# Reshaping a minibinder against a DUF3244 protein

A lone tryptophan sits in a loop of the DUF3244 domain-containing protein from Bacteroidota, offering a binder its broad, flat ring. The strands nearby add a mix of hydrophobic, polar and charged side chains. A script mutated a 63-residue minibinder aimed at this site, building each trial on the best design so far. Nothing here was measured: every structure and outcome was computed.

Target sequence: MKKYLLITLLILATGVLARAQSSDPLVSNCVMSAGSNTRYLKDFRVQLGKGSSPGEMRYKAQISLWKNTKYRFSMCNSDDSEGQLILTIKDESNKVVLSSFDESTKKVYPFVDFICNKSGIYTLNYDFNEGNQGSGIGVVSMVK

Starting binder: QQQQEEDEKISKEYLRLKKKHPKLADEFMDEITKEQFNKNGEPEFLSVKQLFELFKEYIKSKQ

A model of the two together, with the target as the first chain:
């Protein structure tokens, strides 16, 4: 009985690791890095090869955001990533409302805060800086 | 990748429906936003699909 239980648990753990693992250290570390005054909402695993058109936002996702809520968008890179994960957020009118990359200084911000003034669907445009290949995670949190 | 394409399609359909019913869309967004804050002041995460389905039900309830 106890030996079969241990073997069964090992098989299940191996199976979970083979597909998608919510206990990935990158995910858990990035969630923790958002701060103790935040509540996790969602994450996006982003993995891209080298871009053929530098500056193109190559990963899109849509998310609902609520008026009068402060959100934190955190970007964390895998240890072997060549690029740094960046984010540009657009509203329902396709207007840029936030960016984590400053084109003039080439600075990449590891997180950005957004005070939502209008409830709706927002487009999260992820890429790696300057068209680099990379691997990372975007975490969306609510700031309490 | 397939989830991203689905969500993008649903988002476009939702926005198209909002343009068809602009007054109802404004009312719906006000109501659902208030509902989130009235539950201990913390809004819940809704998927794009959930939001779209709720808006469709709201329109039906007003016909």
């Amino acid at each position: 009985m106890k030996k079969y239980l241990l073997i069964t648990l090992l098989i299940l753990a191996t199976g979970v690791l083979a597909r998608a693992q919510s206990s990935d250290p990158l995910v858990s570390n990035c969630v923790m890095s958002a701060g103790s005054n935040t509540r996790y909402l969602k994450d996006f695993r982003v993995q891209l090869g080298k871009g053929s058109s530098p500056g193109e936002m190559r990963y899109k996702a849509q998310i609902s955001l609520w008026k009068n809520t402060k959100y934190r968008f955190s970007m964390c890179n895998s240890d072997d990533s060549e690029g740094q994960l960046i984010l540009t957020i657009k509203d329902e009118s396709n207007k840029v409302v936030l960016s984590s990359f400053d084109e003039s200084t080439k600075k990449v911000y590891p997180f950005v805060d957004f005070i939502c003034n209008k409830s709706g669907i927002y487009t999260l445009n992820y890429d790696f800086n300057e068209g680099n290949q990379g691997s990372g995670i975007g975490v969306v949190s609510m700031v309490k | 990748q397939q989830q991203q394409e689905e969500d993008e399609k649903i988002s476009k359909e939702y926005l198209r429906l909002k343009k068809k019913h602009p007054k109802l869309a404004d009312e719906f967004m006000d109501e659902i936003t208030k509902e989130q804050f009235n539950k201990n002041g913390e809004p819940e995460f809704l998927s794009v699909k959930q939001l779209f389905e709720l808006f469709k039900e709201y329109i039906k309830s007003k016909q």

In the starting model, the binder's first helix ran past target residues Tyr59, Gln62, Ile121 and Glu92. Its second helix met the target's tryptophan, Trp66, and Ser119. The following loop made backbone hydrogen bonds to target Arg39, Ser64 and Trp66, and the third helix returned to target Gln62 and Ile121.

## Trial 1: Tyr14Phe/Pro43Ala/Glu44Asp/Leu46Tyr

With Tyr14Phe/Pro43Ala/Glu44Asp/Leu46Tyr included, the binder was predicted to underperform the starting design. In its loop, Asp44 gained a salt bridge with target Arg39, but the small Ala43 lost proline's contact with target Met142. Binder positions 14 and 46 kept their partners, while Ser11 and Leu51 slipped off target Ile121. The lost packing may have outweighed the new charge pair.

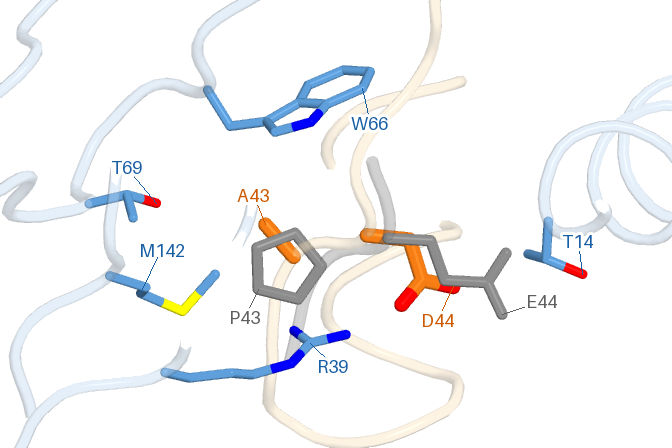
Pro43Ala and Glu44Asp near target Arg39, Trp66 and Met142, with old side chains gray, new ones orange and target residues blue. Here and below, any dashes link polar atoms that lie close in one sampled model; some don't hold up in repeat predictions, and the text doesn't count them.

## Trial 2: Asp7Glu/Thr33Ile/Lys39Gln/Leu51Phe

The predicted effect of Asp7Glu/Thr33Ile/Lys39Gln/Leu51Phe on binding was unfavorable. The binder's Glu7 formed a salt bridge with target Lys42, and its Phe51 spread from target Ile121 onto Ser64, Trp66 and Gly120. Binder position 39 stayed out of the interface. One possible cost lay in helix 2, where Ile33 leaned on target Trp66 but lacked the hydroxyl to hydrogen-bond with target Ser119.

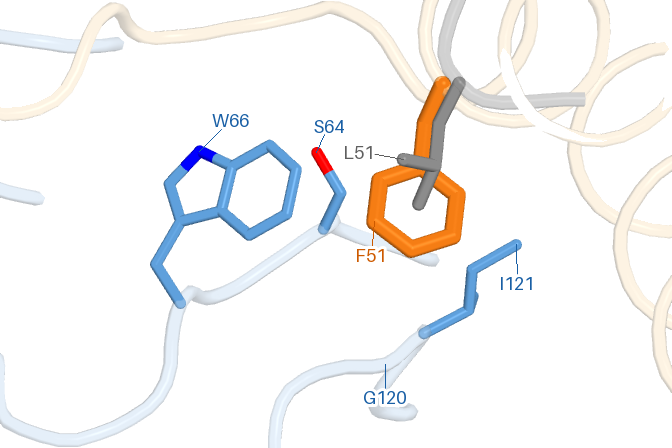
Leu51Phe beside target Ser64, Trp66, Gly120 and Ile121.

## Trial 3: Asp7Phe/Glu8Leu/Lys18Trp/Glu44Asn

The short version for Asp7Phe/Glu8Leu/Lys18Trp/Glu44Asn: much worse predicted binding. Beforehand, the binder's Glu8 had engaged target Gln62, its Lys18 had paired with target Glu92, and its Glu44 had made a backbone hydrogen bond to target Trp66. The variant could not be placed reliably, so its contacts offered no culprit.

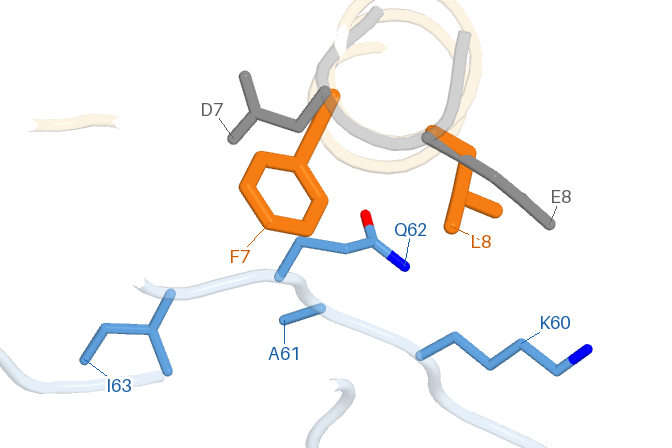
Glu8Leu and Asp7Phe overlaid on the earlier pose, near target Lys60 and Gln62.

## Trial 4: Thr33Leu

Once Thr33Leu was made, predicted recognition of the target deteriorated. This helix 2 position traded its hydrogen bond to target Ser119 for packing against target Ser64 and Trp66. The binder shifted, gaining a salt bridge from its Asp30 to target Lys67 but losing some helix 1 packing and the backbone bond from its Pro43 to target Arg39. The small, polar threonine probably helped keep the binder aligned.

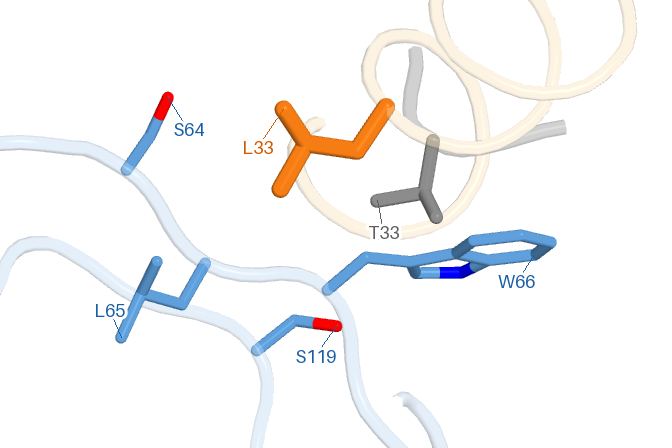
Thr33Leu with target Ser64, Trp66 and Ser119.

## Trial 5: Lys18Leu

Relative to the best design so far, Lys18Leu made for a far poorer predicted binder. The lysine, on helix 1, had formed a salt bridge with target Glu92, which an uncharged leucine cannot do. No trustworthy pose emerged after this single mutation, suggesting that the charge pair was an important anchor.

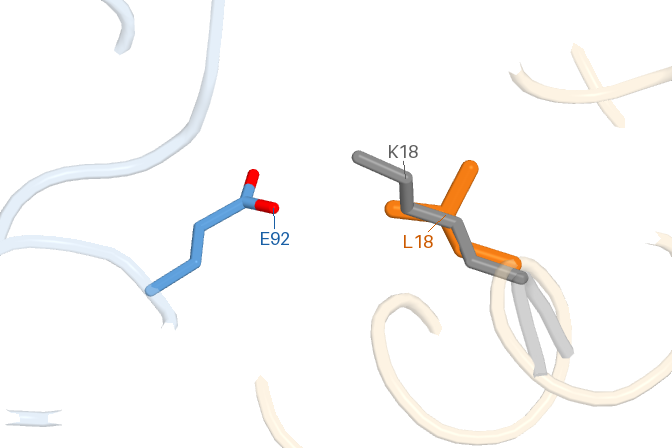
Lys18Leu overlaid on the earlier pose, next to target Glu92.

## Trial 6: Phe37Tyr

For the Phe37Tyr variant, the modelled interface bound about as well as before. In the binder's loop, phenylalanine had rested on target Asn68, whereas tyrosine only grazed target Thr69. Neither contact seemed to matter much, and the starting design stayed in place.

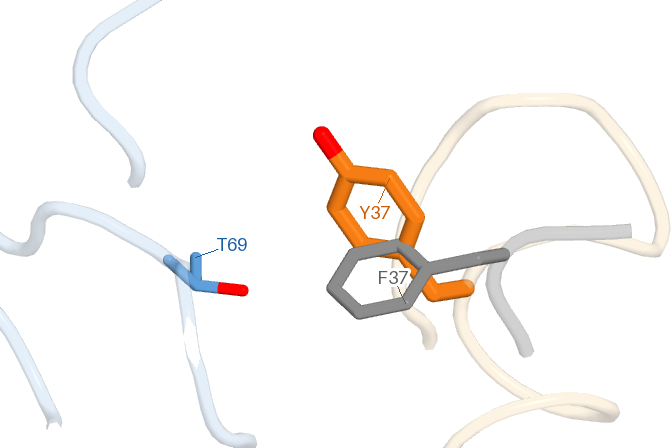
Phe37Tyr near target Thr69.

## Trial 7: Asn38Glu/Glu42Tyr

As long as it carried Asn38Glu/Glu42Tyr, the binder was expected to trail the best design so far. Its loop position 38 had no lasting contact either way. Binder Tyr42 lay against target Arg39 and Met142 but could not reproduce glutamate's salt bridge to the arginine, and the backbone bond from binder Pro43 went too. A looser hold on target Arg39 was the likely cost.

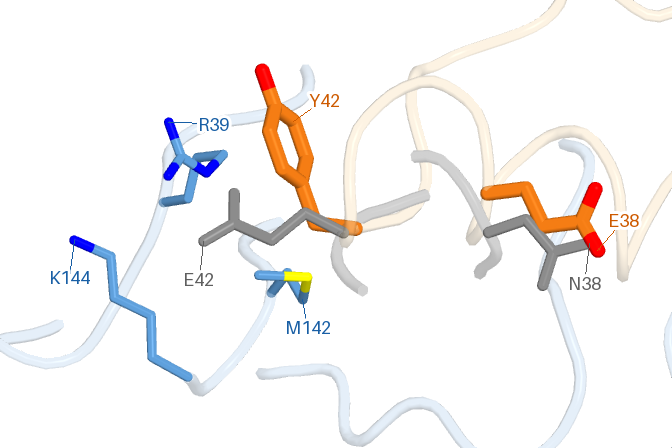
Glu42Tyr and Asn38Glu with target Arg39, Met142 and Lys144.

## Trial 8: Ser11Thr/Val48Ile

The computed effect of Ser11Thr/Val48Ile on binding was favorable. Each mutation added one carbon. On binder helix 1, Thr11 kept target Ile121 and also reached Gln62. On helix 3, Ile48 added target Ile63 to valine's contacts with Gln62 and Ile121. Elsewhere, binder Thr33 and Phe37 settled against target Trp66. The slightly larger side chains plausibly filled space over the target's strands, and both were carried forward.

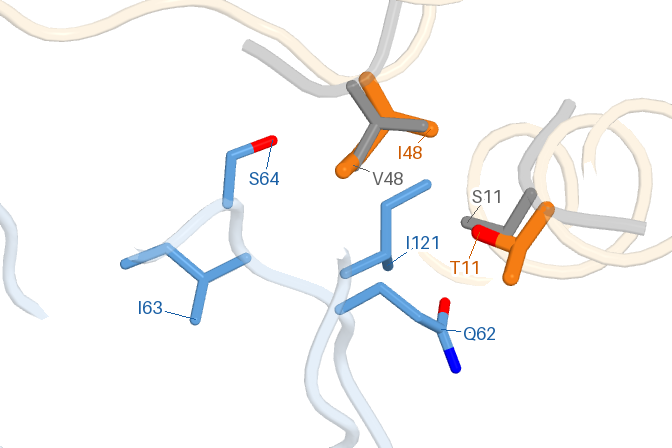
Val48Ile and Ser11Thr with target Gln62, Ile63 and Ile121.

## Trial 9: Asp7Ser/Gln36Phe/Glu42Leu/Phe45Met

The short version for Asp7Ser/Gln36Phe/Glu42Leu/Phe45Met: little change in predicted binding. In a shifted pose, binder Ser7 hydrogen-bonded to target Gln62, Phe36 stayed on target Trp66, and Met45 touched target Leu41, Lys42 and Ile63. Binder Leu42 moved to target Leu9, and both it and Pro43 lost their bonds to target Arg39, which paired with binder Glu44 instead. Gains and losses apparently cancelled, and the set was not kept.

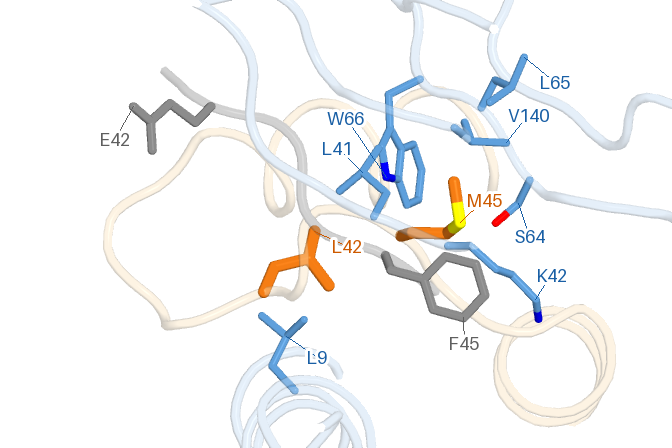
Phe45Met and Glu42Leu with target Leu9, Leu41 and Lys42.

## Trial 10: Gln4Asn/Asp7Asn/Thr11Ala/Gln36Phe

With Gln4Asn/Asp7Asn/Thr11Ala/Gln36Phe made, recognition of the target was predicted to deteriorate. Binder Asn4 kept a hydrogen bond to target Tyr59 and touched Ala61, while binder position 7 remained marginal. The binder's shortened Ala11 lost target Gln62, and its Phe36 lost steady contact with target Trp66. Either loss could have contributed.

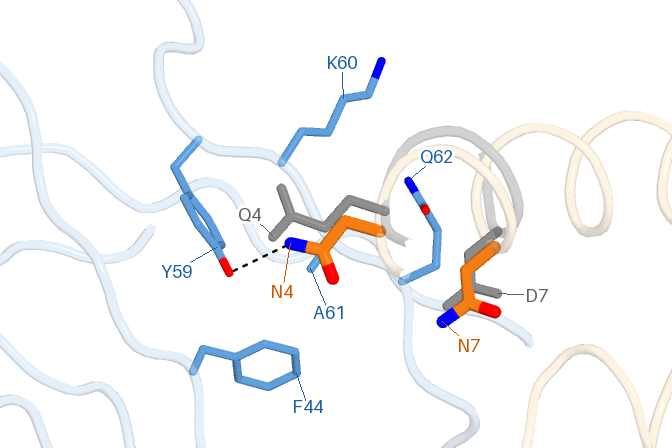
Gln4Asn and Asp7Asn near target Tyr59, Ala61 and Gln62.

## Trial 11: Gln4Asn

Relative to the best design so far, Gln4Asn alone gave a better predicted binder. The shorter amide on helix 1 still hydrogen-bonded to target Tyr59, moved its packing from that ring to target Ala61, and added a hydrogen bond to the backbone of target Lys60. Binder Glu44 also gained a salt bridge with target Arg39. Asparagine seemed to have the reach this strand needed, a benefit presumably masked by its companions in trial 10. It was carried forward.

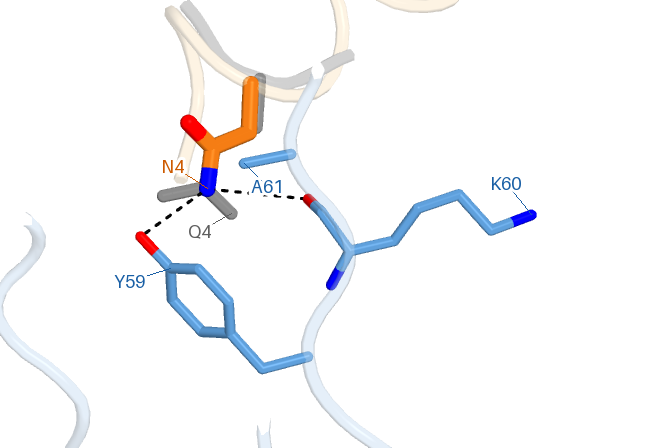
Gln4Asn beside target Tyr59, Lys60 and Ala61.

## Trial 12: Leu15Phe/Glu42Asp/Ile48Leu/Leu51Phe

For the Leu15Phe/Glu42Asp/Ile48Leu/Leu51Phe variant, the modelled interface bound far worse. Binder Asp42 kept its charge but lost the salt bridge to target Arg39, perhaps because it was too short. On helix 3, Leu48 exchanged target Ile63 for Ser64, and Phe51 added target Trp66. On helix 1, Phe15 stayed against target Glu92, but Asn4 and Thr11 each lost packing. Even conservative swaps, taken together, seemed to upset the fit.

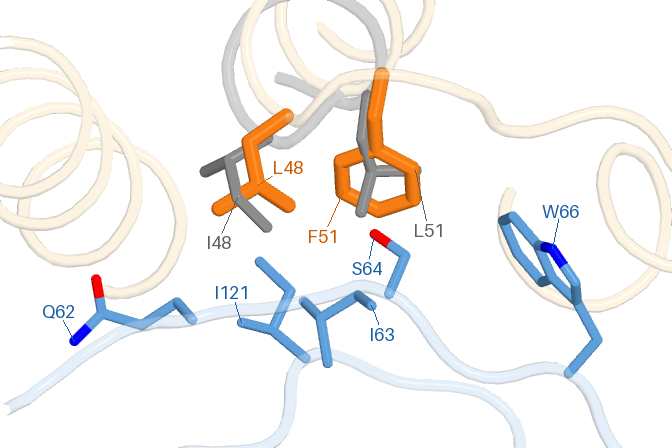
Ile48Leu and Leu51Phe with target Ile63, Ser64, Trp66 and Ile121.

## Trial 13: Glu8Gln/Tyr14Asp/Glu42Lys/Phe45Val

With Glu8Gln/Tyr14Asp/Glu42Lys/Phe45Val included, the binder was predicted to fall far behind the best design so far. The mutations removed the acidic partners of target Lys60 and Arg39, put a charge where a ring had covered target Ile121, and shrank the side chain lying on target Lys42 and Ile63. Any of these might have hurt, but there was no dependable pose to inspect.

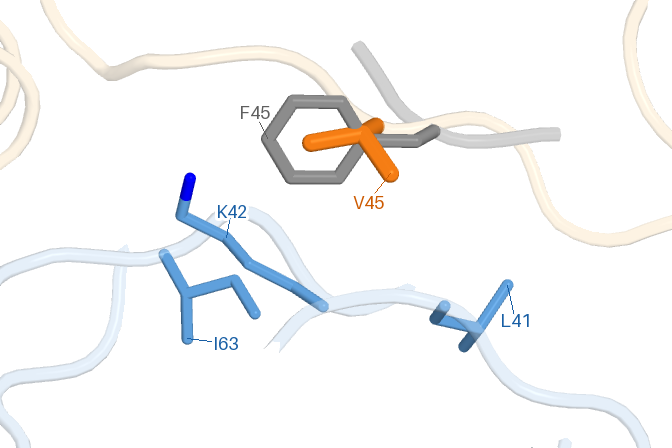
Phe45Val overlaid on the earlier pose, near target Leu41, Lys42 and Ile63.

## Trial 14: Thr11Phe/Tyr14Phe/Leu15Glu/Glu42Lys

The prediction for Thr11Phe/Tyr14Phe/Leu15Glu/Glu42Lys was unfavorable. Both new phenylalanines on helix 1 preserved their positions' contacts. However, binder Glu15 brought a negative charge close to target Glu92, and binder Lys42 gave up the salt bridge with target Arg39, only brushing target Met142 and Lys144. Mismatched charges were the simplest explanation.

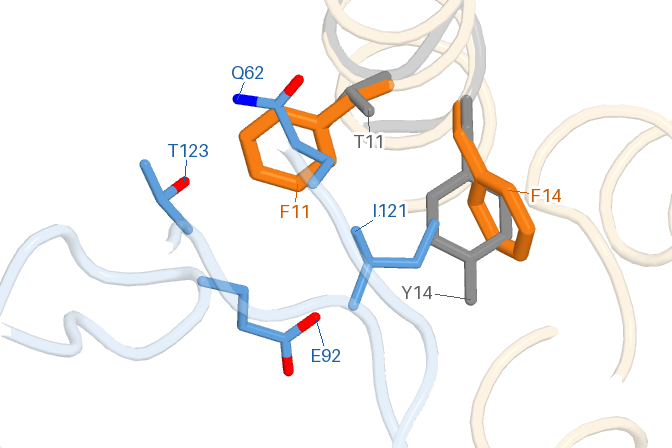
Thr11Phe and Tyr14Phe with target Gln62, Glu92 and Ile121.

## Trial 15: Asp7Ala/Ile32Thr/Phe37Leu/Pro43Ile

The short version for Asp7Ala/Ile32Thr/Phe37Leu/Pro43Ile: much weaker expected binding. Binder position 7 stayed peripheral, and its Thr32 still touched target Trp66, but its Leu37 came off that ring. Binder Ile43 kept target Met142 while losing Thr69 and the backbone bond to Arg39. Binder Glu44 also let go of that arginine, so the loop may have been poorly seated.

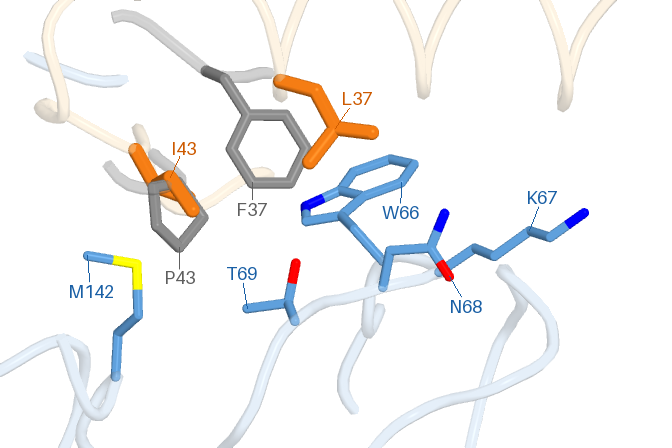
Pro43Ile and Phe37Leu with target Trp66, Thr69 and Met142.

## Trial 16: Asn4Gln/Glu31Gln/Thr33Ile/Ile48Pro

After Asn4Gln/Glu31Gln/Thr33Ile/Ile48Pro, computed recognition of the target declined. Binder Gln4 surrendered the bond to the target's Lys60 backbone, and binder Ile33 again lost target Ser119. On helix 3, Pro48 scarcely reached target Gln62 and Ile121, where isoleucine had packed. Binder position 31 remained uninvolved, but the loop lost bonds to target Arg39. The damage was probably shared among several sites.

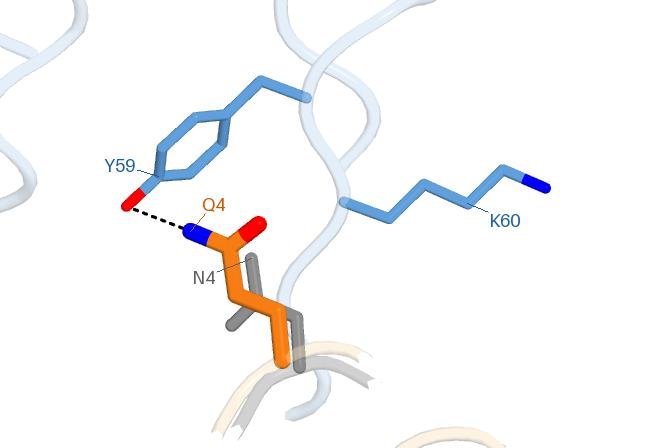
Asn4Gln beside target Tyr59 and Lys60.

## Trial 17: Ile32Met/Gln36Met/Pro43Val/Phe45Tyr

Relative to the best design so far, Ile32Met/Gln36Met/Pro43Val/Phe45Tyr produced a better predicted binder. Both methionines on helix 2 lay against target Trp66, and binder Tyr45 kept target Lys42 and Ile63. Binder Val43 retained proline's contacts, including the backbone bond to target Arg39, and added target Leu41 and Trp66.

The binder's Met29 and Leu51 also closed in on the tryptophan, and its Glu42 gained a salt bridge with target Lys144. Fuller hydrophobic cover of the ring may explain the gain, although no mutation was tested alone. All four were carried forward.

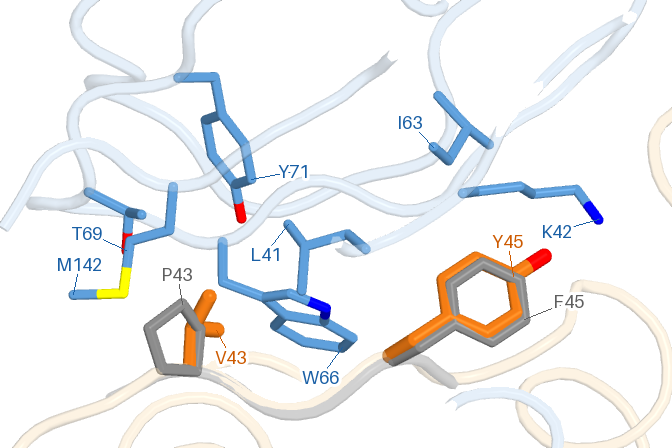
Pro43Val and Phe45Tyr with target Leu41, Lys42, Ile63, Trp66 and Met142.

## Trial 18: Phe37Tyr

For Phe37Tyr on this newer design, the modelled interface bound much the same. The loop's phenylalanine had only skimmed target Lys67 and Thr69, while tyrosine hydrogen-bonded to that threonine and to the lysine's backbone. The contacts did not explain the lack of benefit, though such bonds may merely replace ones made with water. The mutation was not kept.

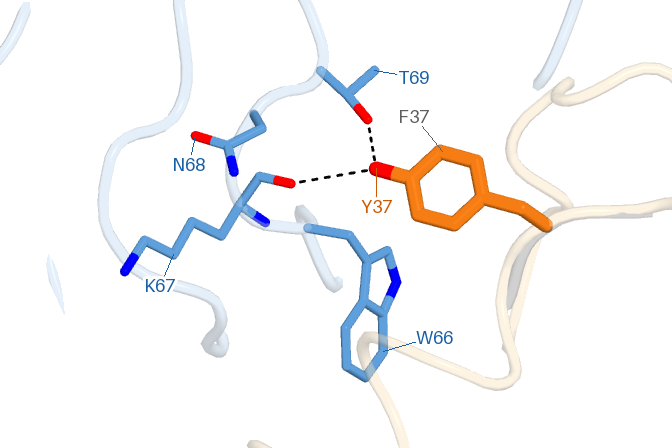
Phe37Tyr near target Lys67, Asn68 and Thr69.

## The final design

The overall best was the design from trial 17, carrying Gln4Asn/Ser11Thr/Ile32Met/Gln36Met/Pro43Val/Phe45Tyr/Val48Ile. It was predicted to bind far better than the start, with a confidently modelled interface.

Final binder: QQQNEEDEKITKEYLRLKKKHPKLADEFMDEMTKEMFNKNGEVEYLSIKQLFELFKEYIKSKQ

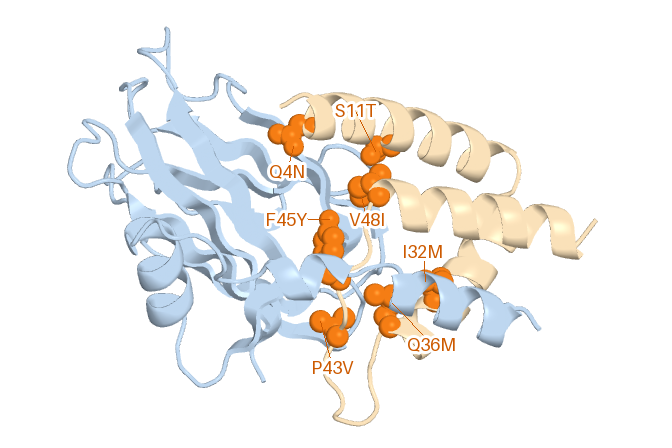
The final complex, with the target pale blue, the binder pale orange and side chains that differ from the start as orange spheres.

## What this target wants from a binder

The predictions favored hydrophobic cover for two target residues. Trp66 was surrounded by the binder's Met29, Met32, Met36, Val43, Leu46 and Leu51, and Ile121 by the binder's Thr11, Tyr14, Ile48 and Leu51. Modest, branched side chains appeared to suit binder positions 11, 43 and 48, though these were only changed in combination. Extra contact alone was no guarantee, since both variants with Phe51 fared worse.

Around that core, they favored well-placed polar groups: binder Asn4 for target Tyr59 and the Lys60 backbone, binder Lys18 for target Glu92, and binder Thr33 for target Ser119. Single mutations supported each of these. The favored loop held target Arg39 through the backbone at position 43 and glutamates at 42 and 44. The only variant that lost Glu42 without a predicted penalty had Glu44 take over the salt bridge.

The predictions argued against hydrophobic replacements at binder positions 18 and 33 and, more tentatively, against an acid at 15, a lysine at 42 or a proline at 48. At binder position 37, phenylalanine and tyrosine served about equally well.